Swapping residues in a nanobody against UPF0235 protein RSP_0800

The target is UPF0235 protein RSP_0800: MDEGPALADLARPGVPFAVRVTPRAARAKVELQEGVVRVHVTCVPEDGKANRAVTEALAKALGVAKSRLTLVRGATSRDKTFRLD

The starting nanobody, numbered sequentially along the chain: EVQLLESGGGEVQPGGSLRLSCAASGFTFSDYWMHWYRQAPGKQREWVSTILHAGGPYYASSVKGRFTISRDNAKNTLYLQMSSLRAEDTAVYYCAKIDWNDELDRLAYYWGQGTLVTVKP

Co-folded model of the target and the binder:
Amino acid sequence: MDEGPALADLARPGVPFAVRVTPRAARAKVELQEGVVRVHVTCVPEDGKANRAVTEALAKALGVAKSRLTLVRGATSRDKTFRLD
Amino acid sequence: EVQLLESGGGEVQPGGSLRLSCAASGFTFSDYWMHWYRQAPGKQREWVSTILHAGGPYYASSVKGRFTISRDNAKNTLYLQMSSLRAEDTAVYYCAKIDWNDELDRLAYYWGQGTLVTVKP
Repeated sequence: MDEGPALADLARPGVPFAVRVTPRAARAKVELQEGVVRVHVTCVPEDGKANRAVTEALAKALGVAKSRLTLVRGATSRDKTFRLD
Repeated sequence: EVQLLESGGGEVQPGGSLRLSCAASGFTFSDYWMHWYRQAPGKQREWVSTILHAGGPYYASSVKGRFTISRDNAKNTLYLQMSSLRAEDTAVYYCAKIDWNDELDRLAYYWGQGTLVTVKP
């Protein structure tokens, strides 16, 4: 994997950004992989726990409060967009 | 409508250099991450590089140290400076934007037509 700037640079306030989720992962992880933010979560897909886990992982990686992140698209999809408020 | 138009491809010898350009229109260029992908004959399209709004860049390991992605937001143009080219870099190079597509209800890639880079064996 290529090294890059800190994940905090990934989101511009007010602009939705794309995320792709990998559920059932061995460990929670956020990385930029092949131009897409990939969020690995340990929980099963298809419930609110997965979306909550994704939001928590993103907030930690970006260094922001969870309340600043809004799921804009893809509540039931591995493809999601979030907005940093 | 989103339009991306790549240019600058051509034939080069191994070790040579080329500079690719991508003219963008139909969206607020500075609000989006921009990407280069490439597709060699008979292969799947593969990621080459990404530049963020004001940060990055990121590179595939196969091109890191040889390729430089950049952008000029005033000109709505994305660039890829390629150096130390090798035969395996031969491919059609595509400028890309990734965004949510409401009609498809999923993430979609928006591509240009591509520009061919041929590195002679």

All structures and binding changes here come from computational prediction, with nothing measured at the bench.

The first mutant, Y58H/D105N, has a positive predicted effect and becomes the template for further swaps. In CDR2, Y58 lies against target G4, P5 and L32, while the smaller histidine keeps only L32. In CDR3, D105 has no consistent contact, and the uncharged asparagine just grazes target S77. These contacts don't explain the gain, and neither swap can take the credit alone.

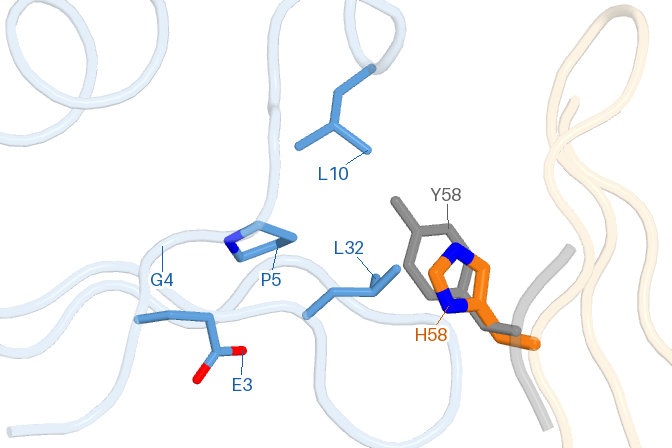
Y58H, with the old side chain gray, the new one orange, and target residues including G4, P5 and L32 blue. Throughout, dashed lines are the polar contacts of just the one model drawn; the text counts only contacts that most of the models share.

For H35F, the predicted effect is strongly negative. The CDR1 histidine rests against target G35, and with phenylalanine there is no reliable model of the complex. A glycine contact means a close approach to the target's backbone, which may leave little room for a larger, nonpolar ring.

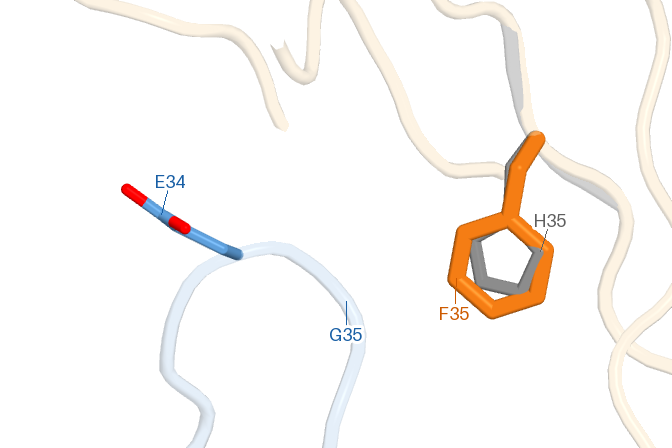
H35F laid onto the template's pose, beside target E34 and G35.

I98S, in CDR3, has a large negative predicted effect. Isoleucine only brushes target G35 and V36, yet the serine mutant cannot be placed with confidence. So little contact hardly accounts for that; perhaps the hydrophobic side chain supports the loop's shape.

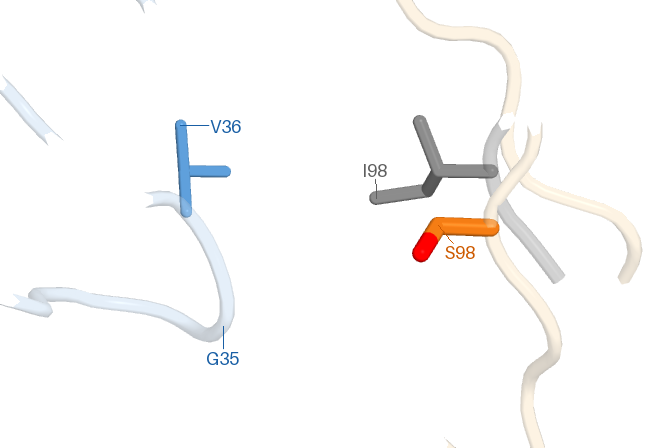
I98S near target G35 and V36.

With W100Q, the prediction is sharply negative. This CDR3 tryptophan spreads across target R73, G74, D79 and T81, and glutamine leaves the binding arrangement uncertain. A narrow, flexible amide probably cannot cover the surface that the broad ring does.

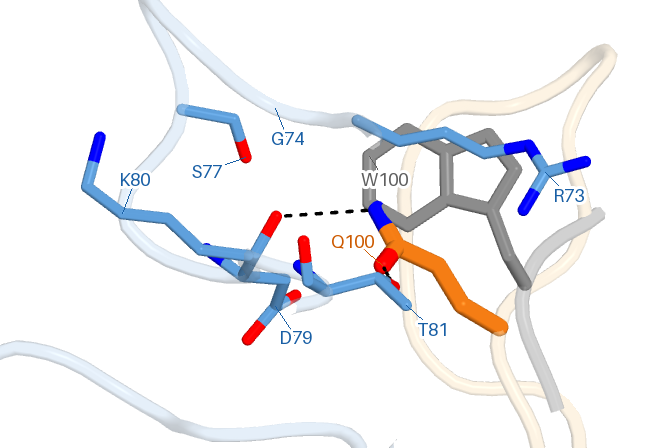
W100Q with target R73, G74, D79 and T81.

H53I is neutral in its predicted effect, so the template keeps histidine. At this CDR2 position, histidine touches only target R12, whereas isoleucine also reaches L10 and A11. Binder L52 and A54 settle against target D9, and the backbone of binder G56 hydrogen bonds to it. The added contacts bring no clear benefit.

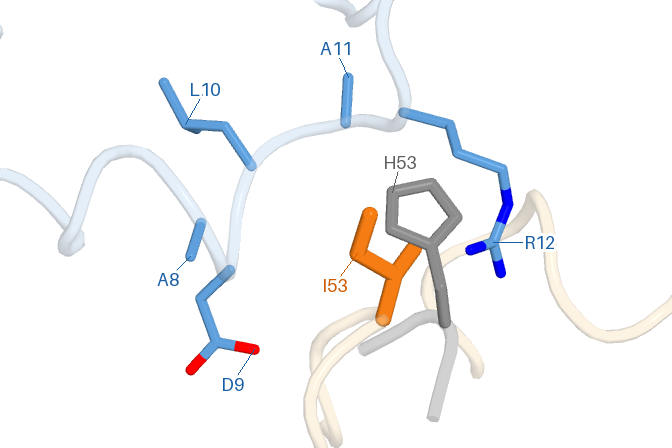
H53I along target A8 through R12.

The predicted effect of H53L is positive, and this mutant is the new template. Where histidine meets only target R12, leucine lies along D9, L10, A11 and R12 and forms a backbone-to-backbone hydrogen bond with D9. Binder W33 gains a hydrogen bond to the backbone of target L10, and binder L52 contacts target P5 and D9. Leucine branches farther from the main chain than isoleucine, which may let the two backbones pair.

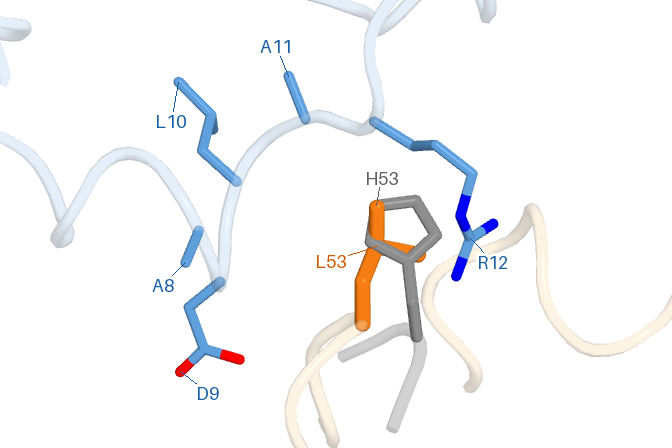
H53L along target A8 through R12.

W100E comes out strongly negative in the prediction. Tryptophan's coverage of target R73, G74, D79 and T81 gives way to a complex with no dependable placement. Glutamate could in principle pair with target R73, but it would also sit near acidic D79. Together with the glutamine result, this suggests that the ring's surface is what matters.

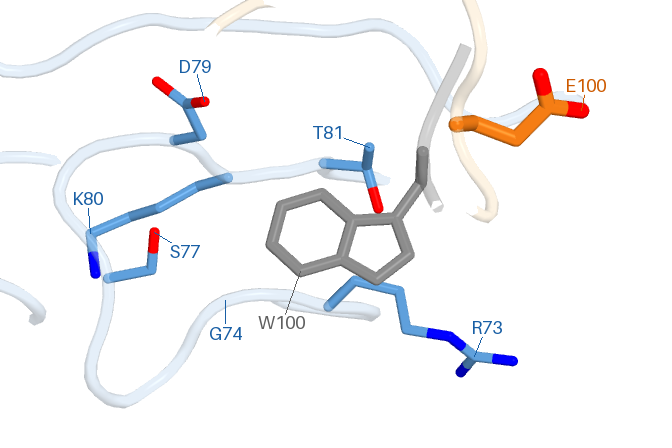
W100E laid onto the template's pose, with target R73, G74, D79 and T81.

S30A makes essentially no predicted difference and is not kept. This CDR1 residue hydrogen bonds to target R12 through its backbone, which alanine does too, so the hydroxyl appears dispensable. Binder L53 loses touch with target L10 at no evident cost.

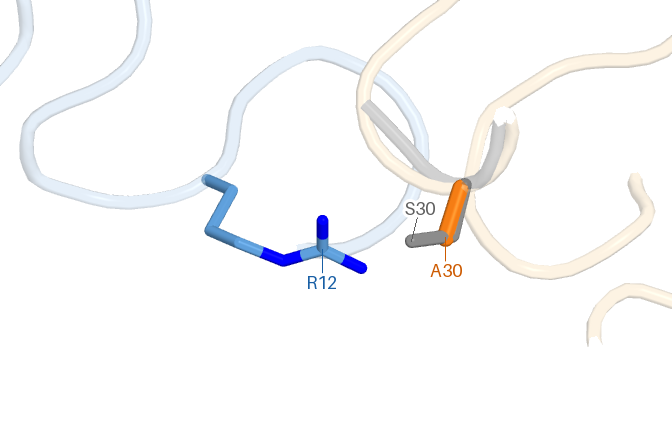
S30A beside target R12.

The predicted effect of W33L is neutral, leaving the template unchanged. In CDR1, tryptophan contacts target L10, L32, G35 and V37 and hydrogen bonds to the L10 backbone. Leucine merely skims target D9, L32 and V37. Despite its many contacts, this tryptophan seems far less important than binder W100.

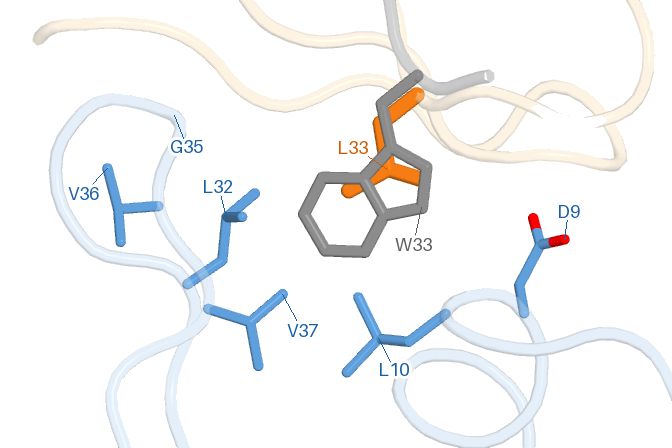
W33L among target D9, L10, L32, G35 and V37.

L53W/D102E has a negative predicted effect. Tryptophan still reaches target L10, A11 and R12 but loses the backbone pairing with D9. The hydrogen bonds from binder W33 and A54 go too, as does binder L52's contact with target P5. In CDR3, glutamate preserves aspartate's salt bridge to target R73. Bulk at position 53 is the likelier cause, though the pair doesn't isolate it.

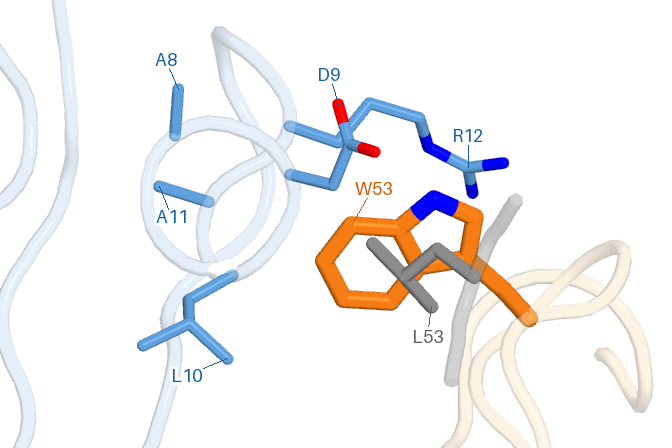
L53W with target D9, L10, A11 and R12.

For H35I/R106K, the effect is predicted to be negative. Isoleucine fails to hold histidine's contact with target G35, while lysine in CDR3 keeps both arginine's charge and its contact with target D79. That points tentatively to position 35, where neither hydrophobic replacement has matched histidine.

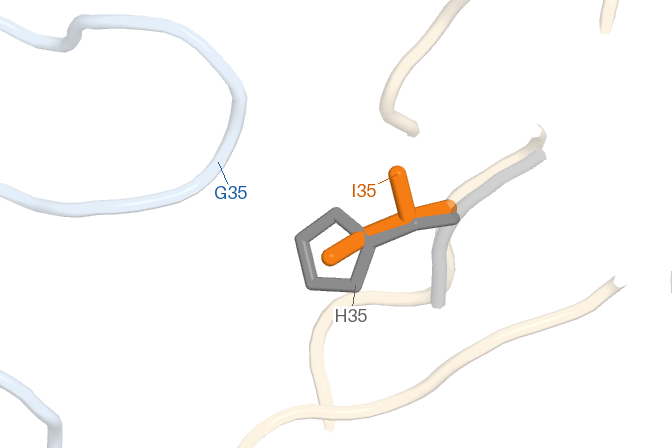
H35I beside target G35.

R106H/L107N gives a negative prediction. Both CDR3 positions still touch target D79, and the backbone hydrogen bond from position 107 survives. However, asparagine lacks leucine's contact with target A18, binder W100 loses target T81, and binder L53 loses target L10. A polar amide plausibly suits the alanine's methyl group less well, but losing the arginine's charge near D79 could also contribute.

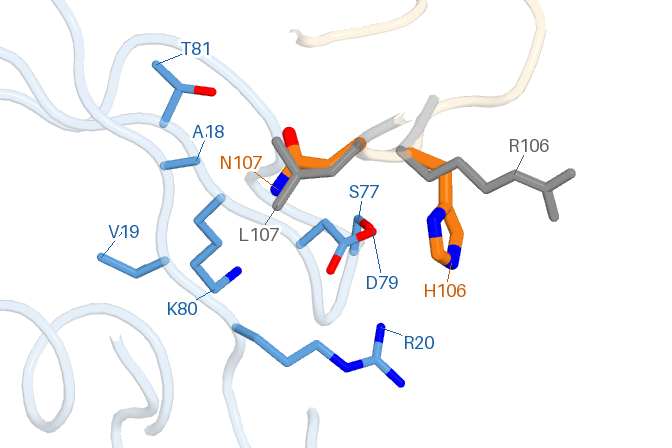
R106H and L107N with target A18, D79 and T81.

D31Y is predicted to be neutral, and aspartate stays. The CDR1 salt bridge to target R12 becomes a packing contact with the tyrosine, and the contact with target V15 remains. Binder S30 loses its backbone hydrogen bond to target R12. Aromatic packing against arginine may offset the lost polar interactions.

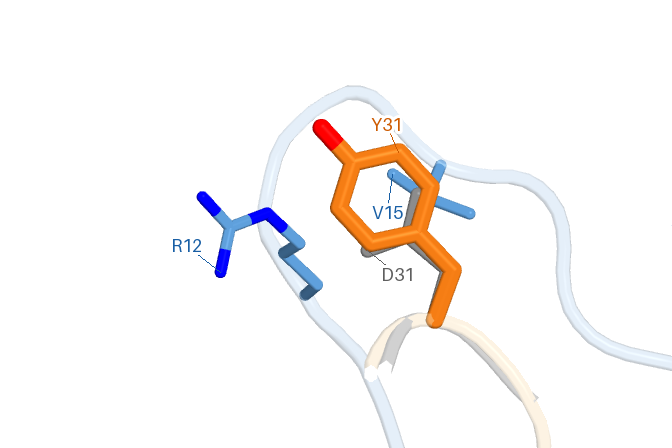
D31Y with target R12 and V15.

The predicted effect of L53S/N105D is heavily negative. Serine gives up leucine's hold on target D9 through R12 and only grazes V15. Binder D31 loses its salt bridge, A54 its hydrogen bond, and L52 its contact with target P5. Position 105, back to its starting residue, brushes target S77 either way. The contacts implicate the loss of leucine, although the restored charge may share the blame.

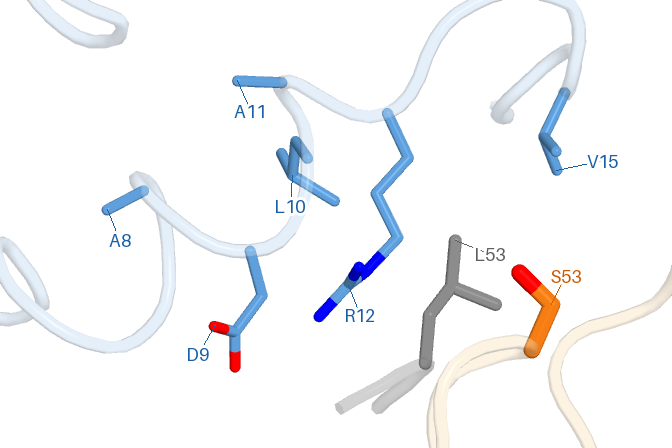
L53S with target D9 through R12 and V15.

S30M has a neutral predicted effect and is not carried forward. Methionine retains the backbone hydrogen bond to target R12, just as alanine does, suggesting that the side chain matters little here.

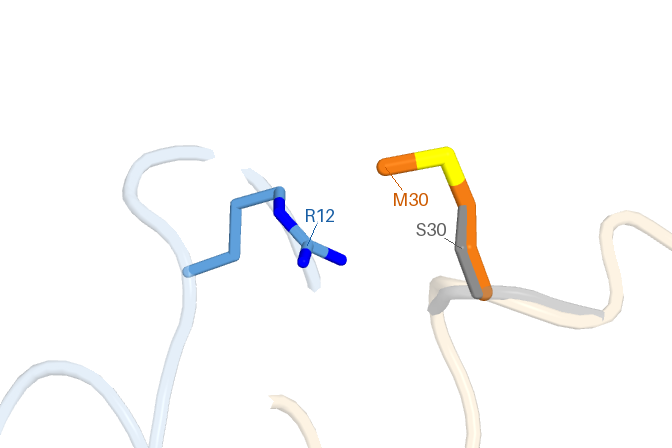
S30M beside target R12.

L52I/L53I produces a large negative predicted effect. Position 52 keeps target D9 but loses P5 and L32, and position 53 retains only target R12. The backbone hydrogen bonds from binder residues 53 through 56 to target D9 all disappear. Isoleucine matches leucine in size and is similarly hydrophobic, so branching next to the backbone probably disturbs the loop's fit, at one position or both.

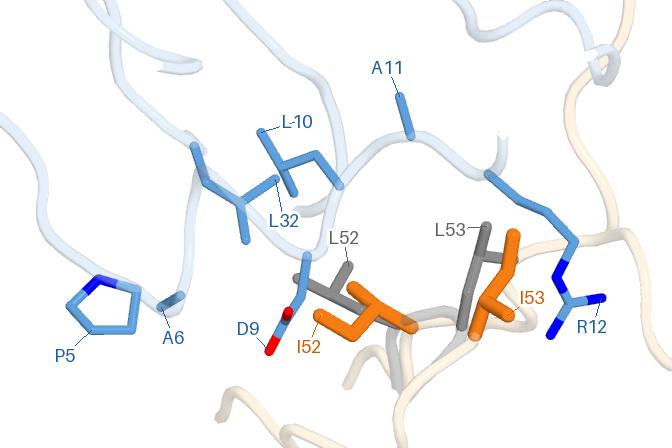
L52I and L53I with target P5, D9, R12 and L32.

With G55K, the predicted effect is negative. Lysine keeps the CDR2 glycine's backbone hydrogen bond to target D9, but binder L52 comes off target P5, and binder A54 no longer rests against D9. Glycine may permit a turn that lysine strains, outweighing any attraction to the nearby acid.

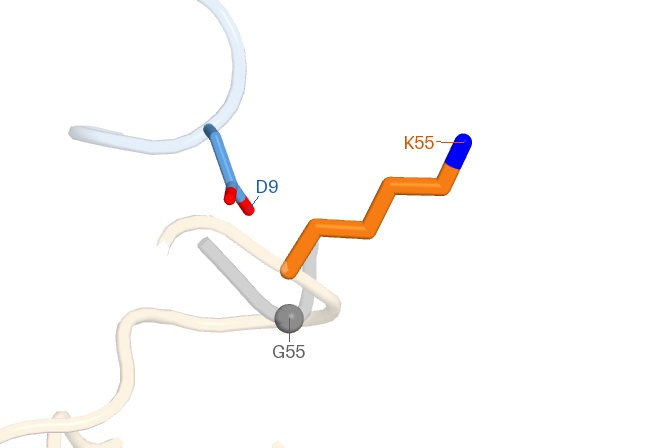
G55K beside target D9.

W33F has a positive predicted effect and joins the template. Phenylalanine keeps target L10 and V37 while giving up L32, G35 and the hydrogen bond to L10. Binder S30 loses its backbone bond to target R12, and binder L53 its contact with target L10. Lost contacts don't explain a gain; possibly the compact ring fits this hydrophobic patch more easily than tryptophan and fills it better than leucine.

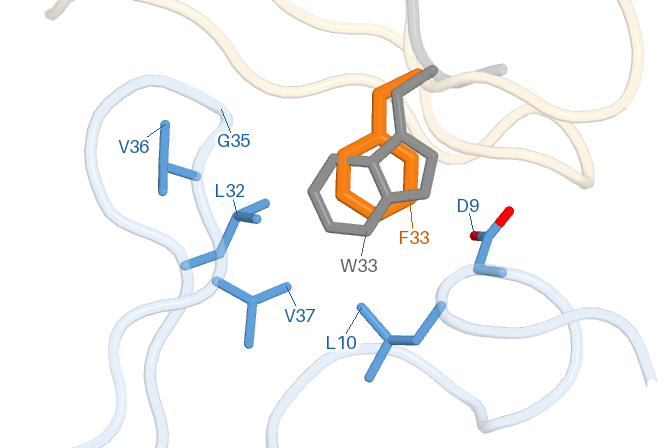
W33F among target L10, L32, G35 and V37.

For L52V, the prediction is strongly negative. Leucine spans target P5, D9 and L32, whereas valine meets only L10, and binder L53 loses its packing and hydrogen bonds with target D9. New contacts from binder S30, Y37 and W47 to target R12, E34 and G35, respectively, don't compensate. The shorter, beta-branched side chain seems to let the nanobody shift.

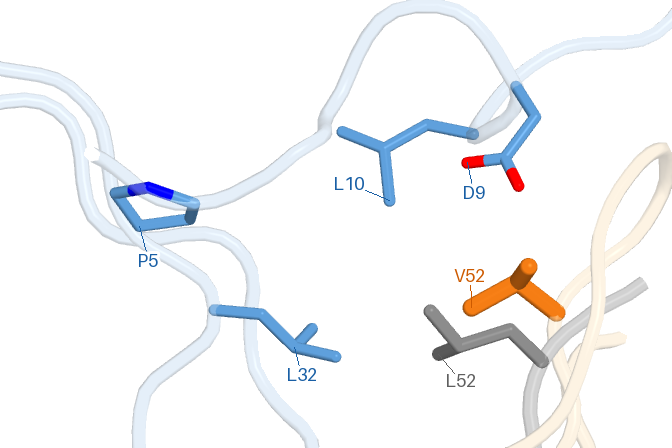
L52V with target P5, D9, L10 and L32.

The best design overall carries W33F/H53L/Y58H/D105N, with a large positive predicted effect relative to the start and a confidently modelled interface: EVQLLESGGGEVQPGGSLRLSCAASGFTFSDYFMHWYRQAPGKQREWVSTILLAGGPHYASSVKGRFTISRDNAKNTLYLQMSSLRAEDTAVYYCAKIDWNDELNRLAYYWGQGTLVTVKP

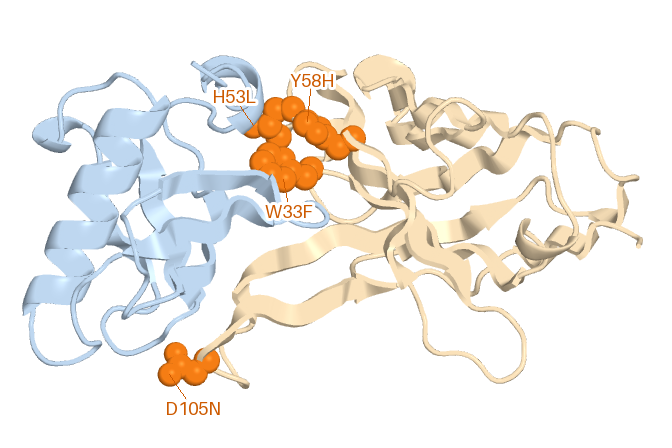
The final complex, with the target pale blue, the binder pale orange, and the side chains changed by W33F/H53L/Y58H/D105N as orange spheres.

Against this target, the predictions favor a CDR2 whose backbone, from binder residues 53 through 56, hydrogen bonds to target D9. That arrangement does best with leucines at 52 and 53 and glycine at 55. In CDR3, they favor tryptophan at 100 across target R73, G74, D79 and T81. The best design also keeps an acid at 102 facing target R73, R106 and L107 beside target D79, and H58 with N105, though their individual contributions are not isolated.

In CDR1, the preferred residues are phenylalanine at 33, against target L10 and V37, and histidine at 35, against target G35, while positions 30 and 31 tolerate the swaps tried. The predictions argue against polar replacements for binder I98 or W100, hydrophobic replacements for H35, beta-branching at 52, and probably very small or very bulky residues at 53.